The starting design is a nanobody directed at an HPr domain-containing protein, of which the sequence here may be a single domain.

Target: MTPFADTDDEDGELPPVPEGASARDLPIINRRGLHARASAKFVQTVEKFGSEVTVSRGGETVGGRSIMGLLTLGAAQGTSIRVTALGPDQDSCMEAITALLANRFGEDE

Starting nanobody: EVQLVESGGGLVQAGGSLRLSCAASGFTVSSYSMGWYRQAPGKQRVVVASINTGGIASYANSVKGRFTISRDNAKNTVYLQMNSLKPEDTAVYYCARLDLLLLGNLDSWGQGTQVTVSS

Folding the sequences together gives this model.
């Protein structure tokens, strides 16, 4: 499903992906969205890798190691975030983040 | 202001070792993810090693087991220890703050340091 009405970008444009980085748009599927516990698990996951990570939504970009930054994005269930990773293990980092979100940050809903 | 100065390159025979240094000023190296990049003649600049703020390092497959990234916080310096060097490691090596590269706020590539590995 890709209706063009869902391509609302009036809040701001995502930054261009820097050369050499991996980027992926990932849906938020857990009920609580990117709340404090989910943000902490996101940071814990990123910290296992040597890559630098940013997260973007609605023209805002925050560091992937900043719990407060992630909270300020306020990504709710049904929205998407862009995750960008840069470093030698960026692909493994991206796969771990993708799996975390797909598993609802380890939450039952 | 942010400044990174690479040194320690040179000519070395295959199988030899070099230690590169990246002296930083204007920021504390332990507060940022840092990386080493290299650019061989006619090639893109590519990352070979990185270290995050927690000290977790990662390496390109071509250098794993041979290169080690580290830092000395007292000297505000990042190192790349390069062992078992091969001719394909010949390149100009640069250090960088990964956050700046990822956010697109770049003007910080320095002169780099040349590493030449002879067969």
């Amino acid at each position: 499903m890709t209706p063009f009405a869902d391509t609302d970008d009036e809040d701001g444009e995502l930054p261009p992906v820097p050369e050499g980085a991996s980027a992926r748009d990932l849906p938020i599927i857990n009920r609580r969205g990117l709340h404090a516990r989910a943000s902490a698990k996101f940071v814990q996951t990123v910290e296992k890798f040597g890559s630098e990570v940013t997260v973007s939504r609605g023209g805002e970009t925050v560091g992937g190691r900043s719990i407060m930054g992630l909270l300020t994005l306020g990504a709710a269930q049904g929205t998407s975030i862009r995750v960008t990773a840069l470093g030698p293990d960026q692909d493994s980092c991206m796969e771990a983040i993708t799996a975390l979100l797909a598993n609802r940050f380890g939450e039952d809903e | 202001e942010v400044q990174l100065v690479e040194s320690g390159g040179g000519l070395v025979q295959a199988g030899g070792s070099l230690r590169l240094s990246c002296a930083a000023s204007g920021f504390t190296v332990s507060s940022y993810s840092m990386g080493w990049y290299r650019q061989a003649p006619g090639k893109q600049r590519v990352v070979v090693a990185s270290i995050n703020t927690g000290g977790i390092a990662s390496y390109a497959n071509s250098v794993k087991g041979r290169f080690t990234i580290s830092r000395d916080n007292a000297k505000n310096t990042v190192y790349l220890q390069m062992n078992s060097l091969k001719p394909e490691d010949t390149a100009v090596y640069y250090c960088a703050r990964l956050d700046l590269l990822l956010l697109g706020n770049l003007d910080s590539w320095g002169q780099g340091t040349q590493v030449t590995v002879s067969s």

Every structure and effect on binding described here is a computed estimate, plausible but unmeasured. Residues are numbered sequentially along each chain, not by an antibody scheme.

The nanobody sits across several target strands and their adjoining loops. Its Ser33, in CDR1, and Leu98 and Asp99, in CDR3, gather around target Glu52, while its Leu101 and Leu102 cover the surface around target Leu86. CDR2 lies along the target loops carrying Phe49 and Pro88. The framework also takes part, with Val47 against target Gly87 and Pro88, and Gln44 hydrogen-bonded to target Glu19.

## Trial 1: Position 53

The binder takes alanine in place of Thr53, a CDR2 residue that only grazes target Arg65. The replacement is predicted to strengthen binding, and this design becomes the current lead. Ala53 makes no lasting contact with the target, so the contacts do not explain the gain.

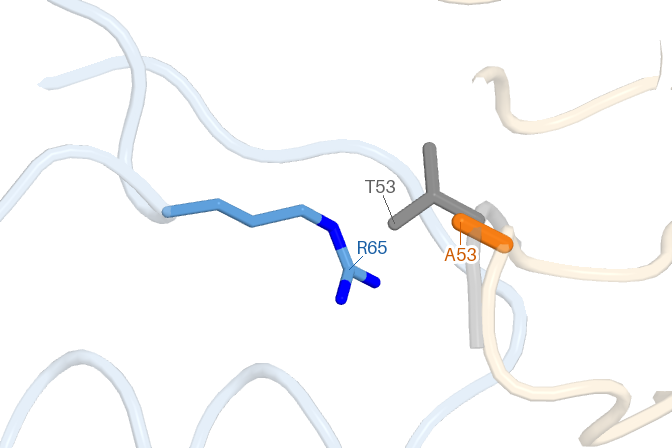
Alanine (orange) in place of Thr53 (gray), with target Arg65 in blue. Throughout, dashed lines are the polar contacts of just the one model drawn; only those that persist from model to model count as bonds in the text.

## Trial 2: Position 102

Phenylalanine goes in place of Leu102, which reaches from CDR3 to target Pro18, Glu52, Val53, Thr54 and Leu86. The variant ranks lower than the current lead. The ring keeps most of these neighbors but trades Val53 for Thr84, suggesting that a flat aromatic group fits this patch less well than branched leucine.

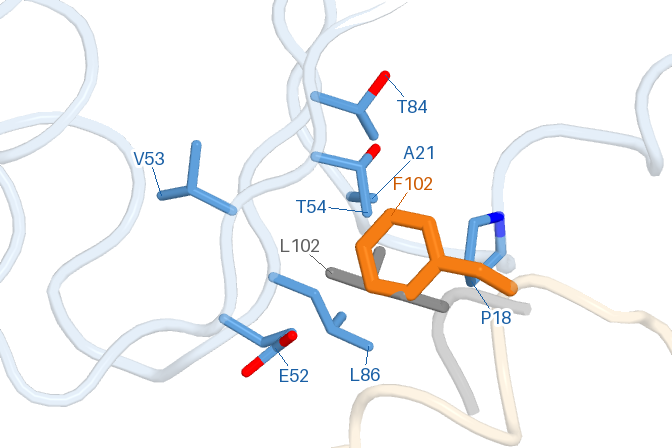
Phenylalanine in place of Leu102, with target residues including Pro18, Val53, Thr84 and Leu86.

## Trial 3: Position 33

This trial puts glutamine in place of Ser33, the CDR1 residue that rests against target Glu52 and hydrogen-bonds to it. A much weaker binder is expected. No reliable pose emerges; perhaps the longer side chain cannot put its polar group where the serine hydroxyl sits.

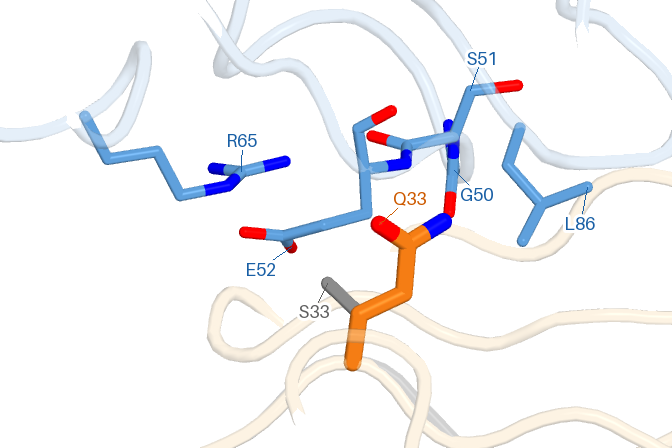
Glutamine in place of Ser33, overlaid on the earlier pose, with target Gly50, Ser51 and Glu52.

## Trial 4: Position 33

Glutamate in place of binder Ser33 changes the same hydrogen-bond partner of target Glu52. It underperforms badly in silico, and the nanobody cannot be placed with confidence. Repulsion between neighboring carboxylates is a plausible cause, though the result with neutral glutamine suggests that charge is not the whole story.

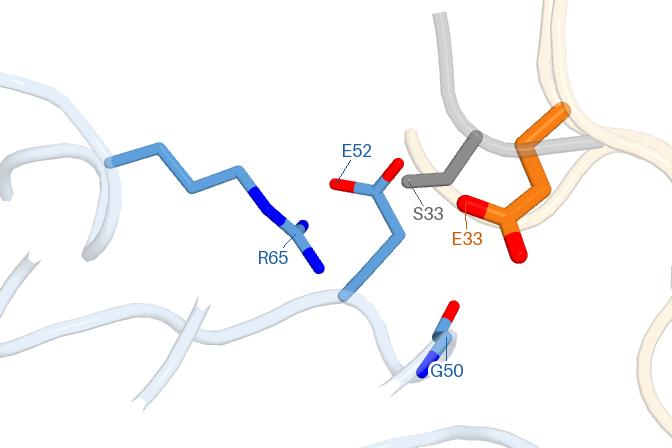
Glutamate in place of Ser33, with target Gly50, Glu52 and Arg65.

## Trial 5: Position 98

In CDR3, valine stands in place of Leu98, which leans on target Glu52. The design ranks far below the current lead, and its binding geometry is uncertain. Valine is shorter and branches closer to the backbone, so it may fall short of the target or alter the loop's shape.

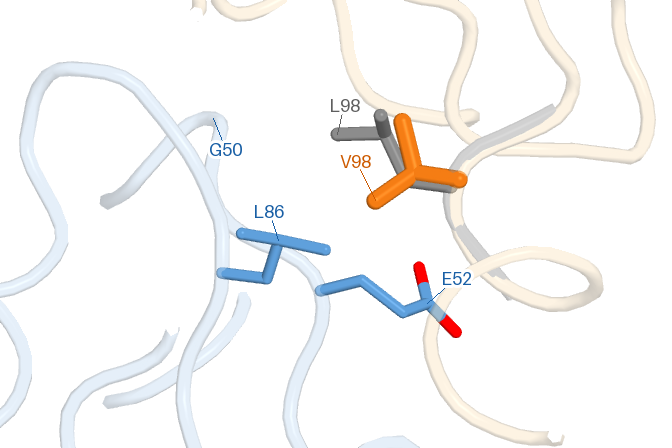
Valine in place of Leu98, with target Gly50, Glu52 and Leu86.

## Trial 6: Positions 98 and 106

CDR3 receives phenylalanine in place of Leu98, which contacts target Glu52, and alanine in place of Leu106, which has no regular target partner. Together they are predicted to weaken binding greatly.

Phe98 touches target Glu52 and Leu86, and framework Tyr37 and Arg45 engage target Glu19. However, hydrogen bonds from binder Gln44, Ser50 and Asn52 to target Glu19, Gly50 and Glu47, respectively, disappear. The ring may nudge the interface out of register, but its effect cannot be separated from that of Ala106.

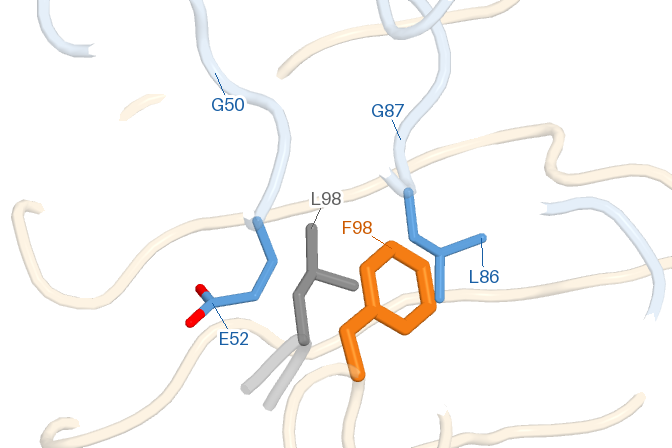
Phenylalanine in place of Leu98, with target Gly50, Glu52, Leu86 and Gly87.

## Trial 7: Position 98

Arginine in place of binder Leu98 brings a positive charge to a position touching target Glu52. The variant ranks far lower and yields no dependable pose. Although arginine could in principle pair with glutamate, the site seems to depend on leucine's particular size and nonpolar shape.

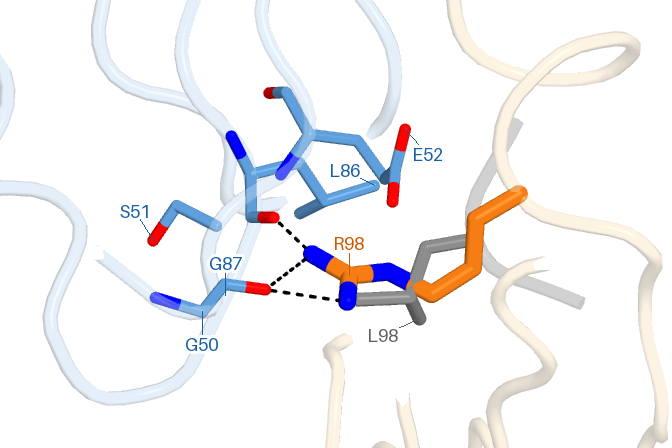
Arginine in place of Leu98, with target Ser51, Glu52 and Leu86.

## Trial 8: Position 50

CDR2 takes phenylalanine in place of Ser50, which hydrogen-bonds to the backbone of target Gly50 and lies against Pro88. Predicted binding weakens sharply. The ring meets target Leu86, Gly87 and Pro88, but the nanobody shifts and its Val47 loses hold of the latter two. Phenylalanine lacks serine's hydroxyl and probably competes for surface that the framework already covers.

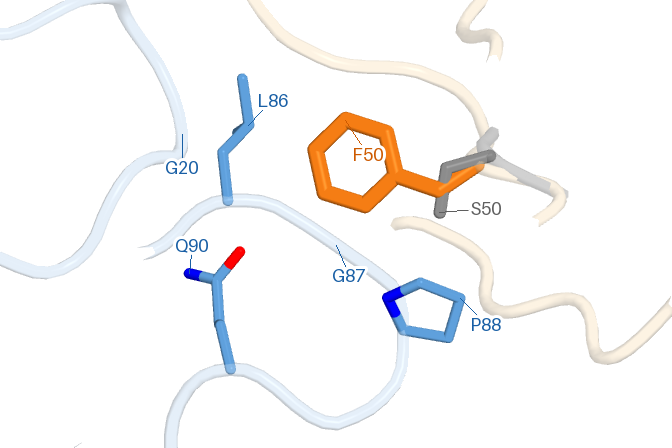
Phenylalanine in place of Ser50, with the old binder overlaid on the new pose beside target Leu86, Gly87 and Pro88.

## Trial 9: Position 56

The replacement is arginine in place of Ile56, a CDR2 residue resting on target Phe49. This design underperforms the current lead by a wide margin in silico. Its placement is unresolved, but exchanging a compact hydrophobic group for a long, charged one likely spoils the packing against Phe49.

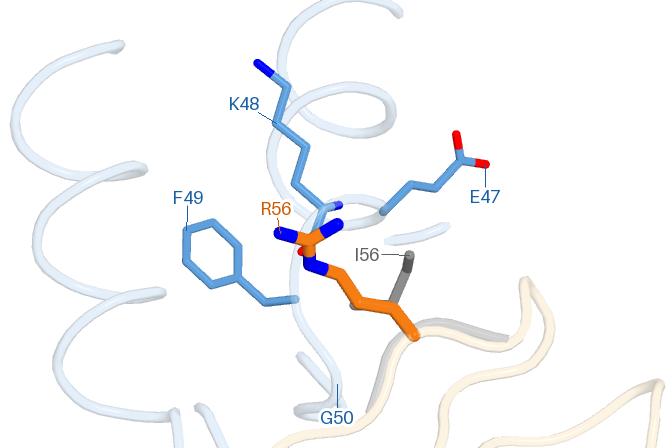
Arginine in place of Ile56, overlaid on the earlier pose, with target Glu47, Lys48 and Phe49.

## Trial 10: Positions 33 and 98

Alanine in place of Ser33 and valine in place of Leu98 trim binder side chains that both touch target Glu52. The result is expected to be a far weaker binder, and no convincing pose is found. Val98 alone does comparable damage in trial 5, so the cost of removing the serine hydroxyl remains unknown.

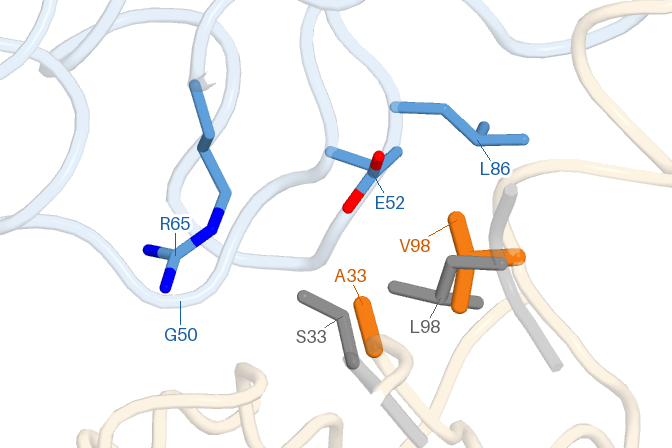
Alanine in place of Ser33 and valine in place of Leu98, with target Gly50, Glu52, Arg65 and Leu86.

## Trial 11: Position 58

Lysine goes in place of Ser58, where CDR2 meets target Pro88 and Asp89. The variant ranks much lower. There is no trustworthy pose to show a salt bridge with Asp89, and the long side chain may simply lack room against this loop.

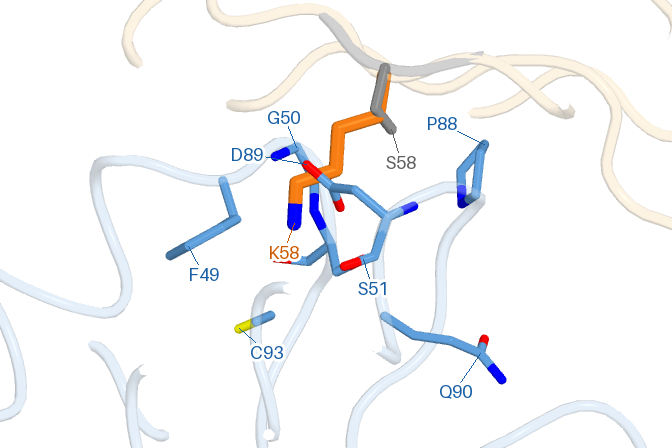
Lysine in place of Ser58, overlaid on the earlier pose, with target Pro88, Asp89 and Gln90.

## Trial 12: Position 56

Leucine in place of binder Ile56 moves the branch point of the side chain touching target Phe49. This is predicted to weaken binding, though less than arginine does. Leu56 still contacts Phe49 and also reaches target Lys48, so the loss may reflect a poorer fit of shapes.

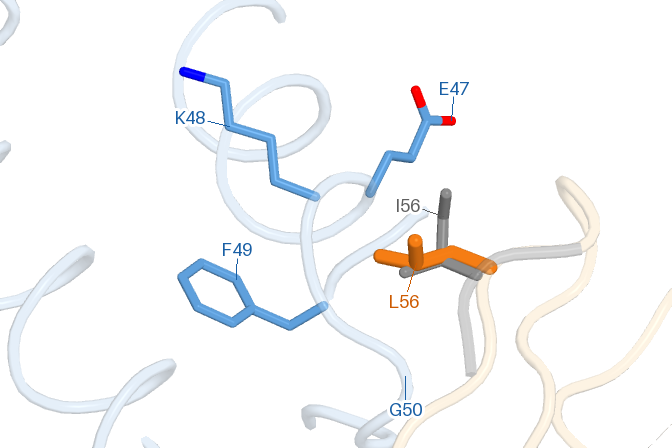
Leucine in place of Ile56, with target Lys48 and Phe49.

## Trial 13: Position 56

Here the binder carries lysine in place of Ile56, the neighbor of target Phe49. It ranks far beneath the current lead, with no well-defined pose. As with arginine, a flexible cation probably suits this hydrophobic contact poorly, and nearby target Lys48 may add repulsion.

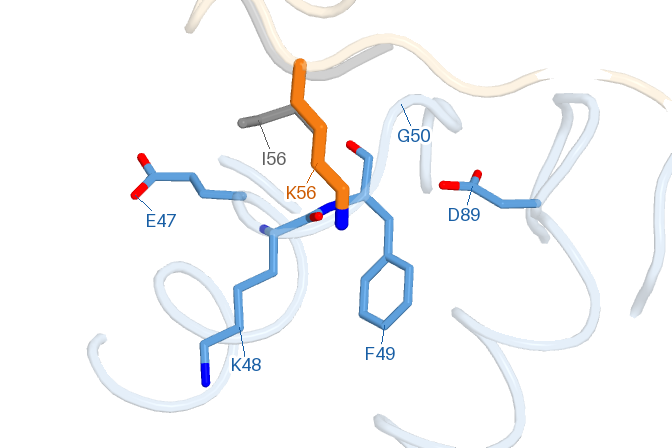
Lysine in place of Ile56, overlaid on the earlier pose, with target Glu47, Lys48 and Phe49.

## Trial 14: Positions 33 and 59

Methionine in place of binder Ser33 changes the residue hydrogen-bonded to target Glu52, while leucine in place of Tyr59 alters a CDR2 residue that brushes target Pro88. The pair outperforms the current lead in silico, and both replacements are carried forward with Ala53.

Met33 lies along target Gly50, Ser51 and Glu52, whereas Leu59 stays marginal. Binder Val47 gains target Leu86, and binder Gln44 and Arg45 settle against target Glu19, although Gln44 and Asn52 give up hydrogen bonds. Methionine's flexible, nonpolar chain may provide packing that the polar tips of glutamine and glutamate cannot. Neither replacement is tested alone, so the credit belongs to the pair.

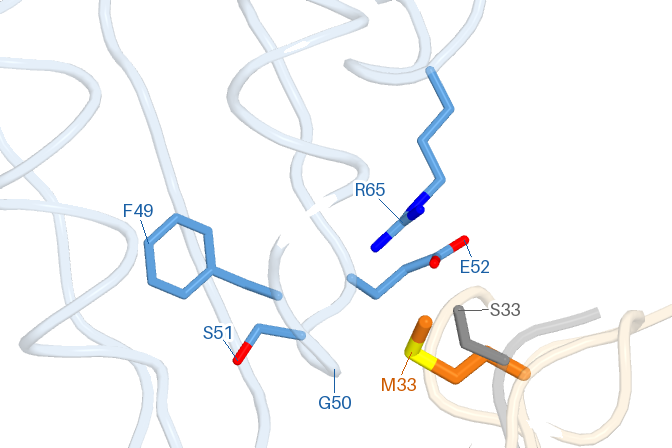
Methionine in place of Ser33, with target Gly50, Ser51 and Glu52.

## Trial 15: Position 57

Proline goes in place of Ala57, a CDR2 residue with no consistent target contact. The ranking is essentially unchanged, and the current lead keeps alanine. Pro57 also makes no sustained contact, and the loop apparently tolerates its more restricted backbone.

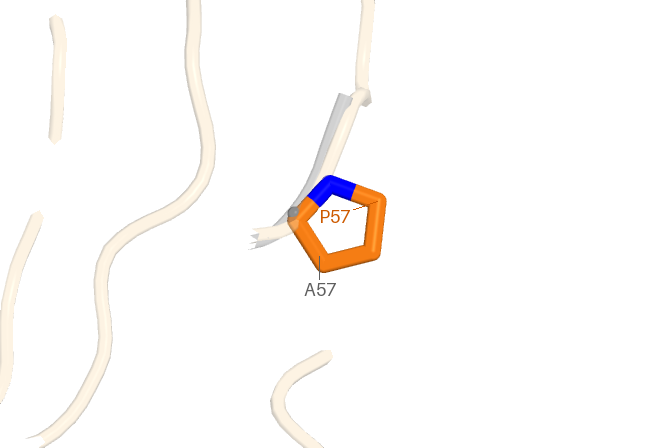
Proline in place of Ala57, with no target residue near enough to show.

## Trial 16: Position 59

The binder takes tryptophan in place of Leu59, which only skims target Pro88. The variant is expected to be a weaker binder. Trp59 touches Pro88 just as lightly, so the contacts offer no explanation for the decline.

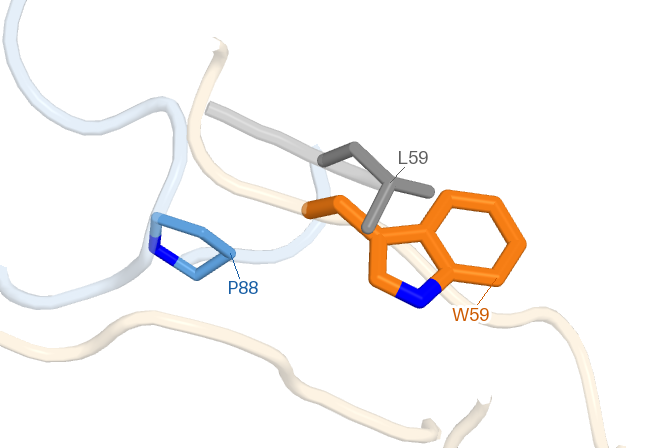
Tryptophan in place of Leu59, with target Pro88.

## Trial 17: Positions 101 and 102

CDR3 receives serine in place of Leu101 and tyrosine in place of Leu102. Both leucines touch target Leu86, and Leu102 also spans target Pro18, Glu52, Val53, Thr54 and Thr84. The combination is predicted to weaken binding severely.

Neither new residue holds a contact, and the nanobody moves, its Leu100 meeting target Pro18 and Glu52 as its Leu98 and Asp99 leave Glu52. Together the replacements probably remove a hydrophobic anchor.

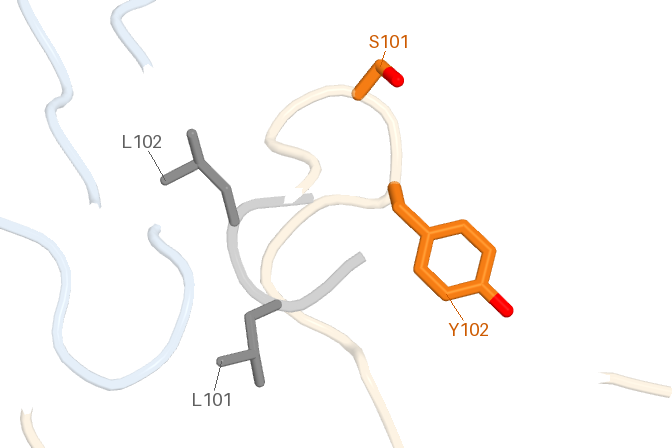
Serine in place of Leu101 and tyrosine in place of Leu102, with the old binder overlaid on the new pose and no target residue near enough to show.

## Trial 18: Positions 99 and 101

This trial combines glutamate in place of Asp99 with arginine in place of Leu101, at CDR3 positions touching target Glu52 and Leu86, respectively. It underperforms heavily in silico. In a shifted pose, Glu99 has no stable partner, Arg101 only grazes target Thr54 and Gly63, and binder Leu98 and Leu100 move onto Leu86. Losing leucine's nonpolar cover is a likely cause, though the longer acid may contribute.

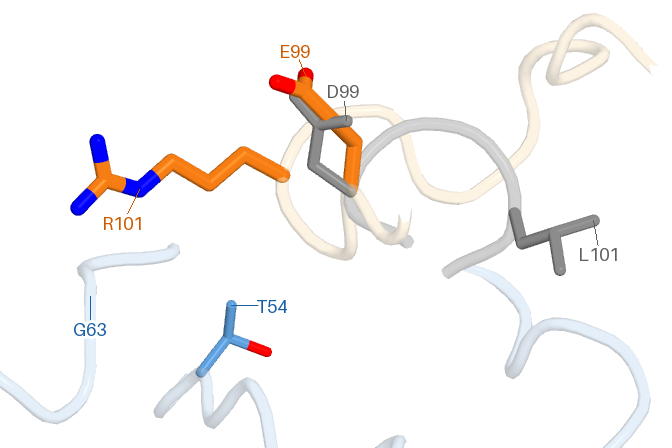
Glutamate in place of Asp99 and arginine in place of Leu101, with the old binder overlaid on the new pose near target Thr54 and Gly63.

## Trial 19: Positions 33 and 98

Serine returns in place of binder Met33, which lines target Gly50, Ser51 and Glu52, alongside valine in place of binder Leu98, another neighbor of Glu52. The design ranks far lower, and its pose is undetermined. Every variant containing Val98 behaves this way, which points to valine and leaves methionine's own contribution unsettled.

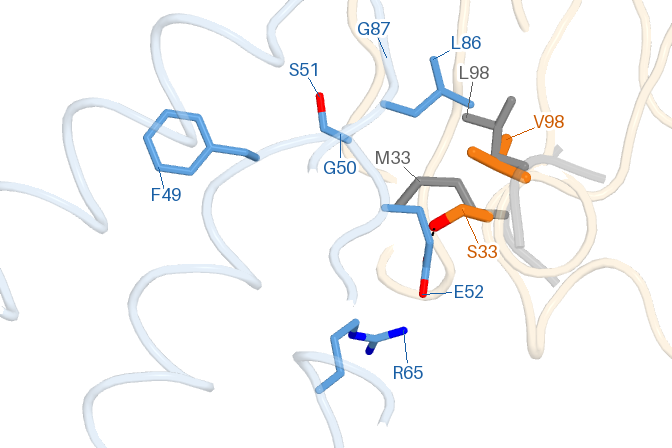
Serine in place of Met33 and valine in place of Leu98, with target Gly50, Ser51, Glu52 and Leu86.

## The resulting design and what the target favors

The highest-ranked design comes from trial 14, with methionine in place of Ser33, alanine in place of Thr53 and leucine in place of Tyr59. It is predicted to bind more strongly than the starting nanobody, and its interface is modelled with confidence.

Final nanobody: EVQLVESGGGLVQAGGSLRLSCAASGFTVSSYMMGWYRQAPGKQRVVVASINAGGIASLANSVKGRFTISRDNAKNTVYLQMNSLKPEDTAVYYCARLDLLLLGNLDSWGQGTQVTVSS

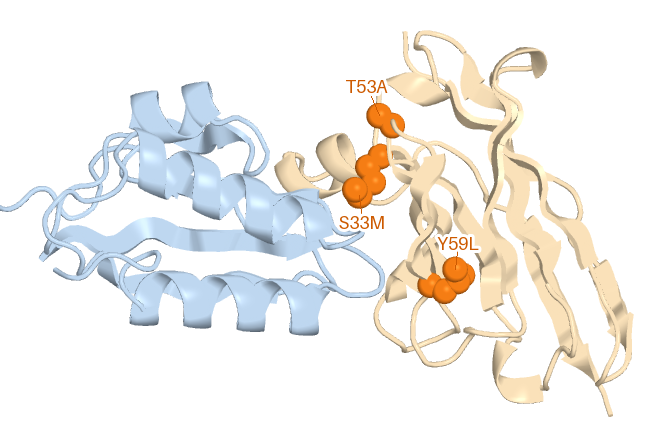
The final complex, with the target in pale blue, the binder in pale orange and the side chains that differ from the start as orange spheres.

The predictions favor aliphatic side chains of the right shape over the target strands, even around charged Glu52. On the binder, that means leucine at 98 and 102, and probably at 101, with Asp99 retained beside them. Methionine at 33 is favored in company with Leu59, as is alanine at 53. Against the target's Gly50 and Pro88 loops, small serines are preferred at binder positions 50 and 58, and isoleucine is the best residue tried at 56, although neither 56 nor 58 is among the final design's main contacts.

The framework completes the modelled interface. Its Val47 and Ala60 meet target Pro88, while its Gln39, Gln44 and Arg45 surround target Glu19 through a hydrogen bond, packing and a salt bridge, respectively. No trial tests these positions.

The predictions argue against glutamine or glutamate at binder position 33, aromatic rings at 50 and 102, tryptophan at 59, and a shorter side chain at 98. They also disfavor the long, positively charged residues tried at 56, 58 and 98, even where a target acid lies close by.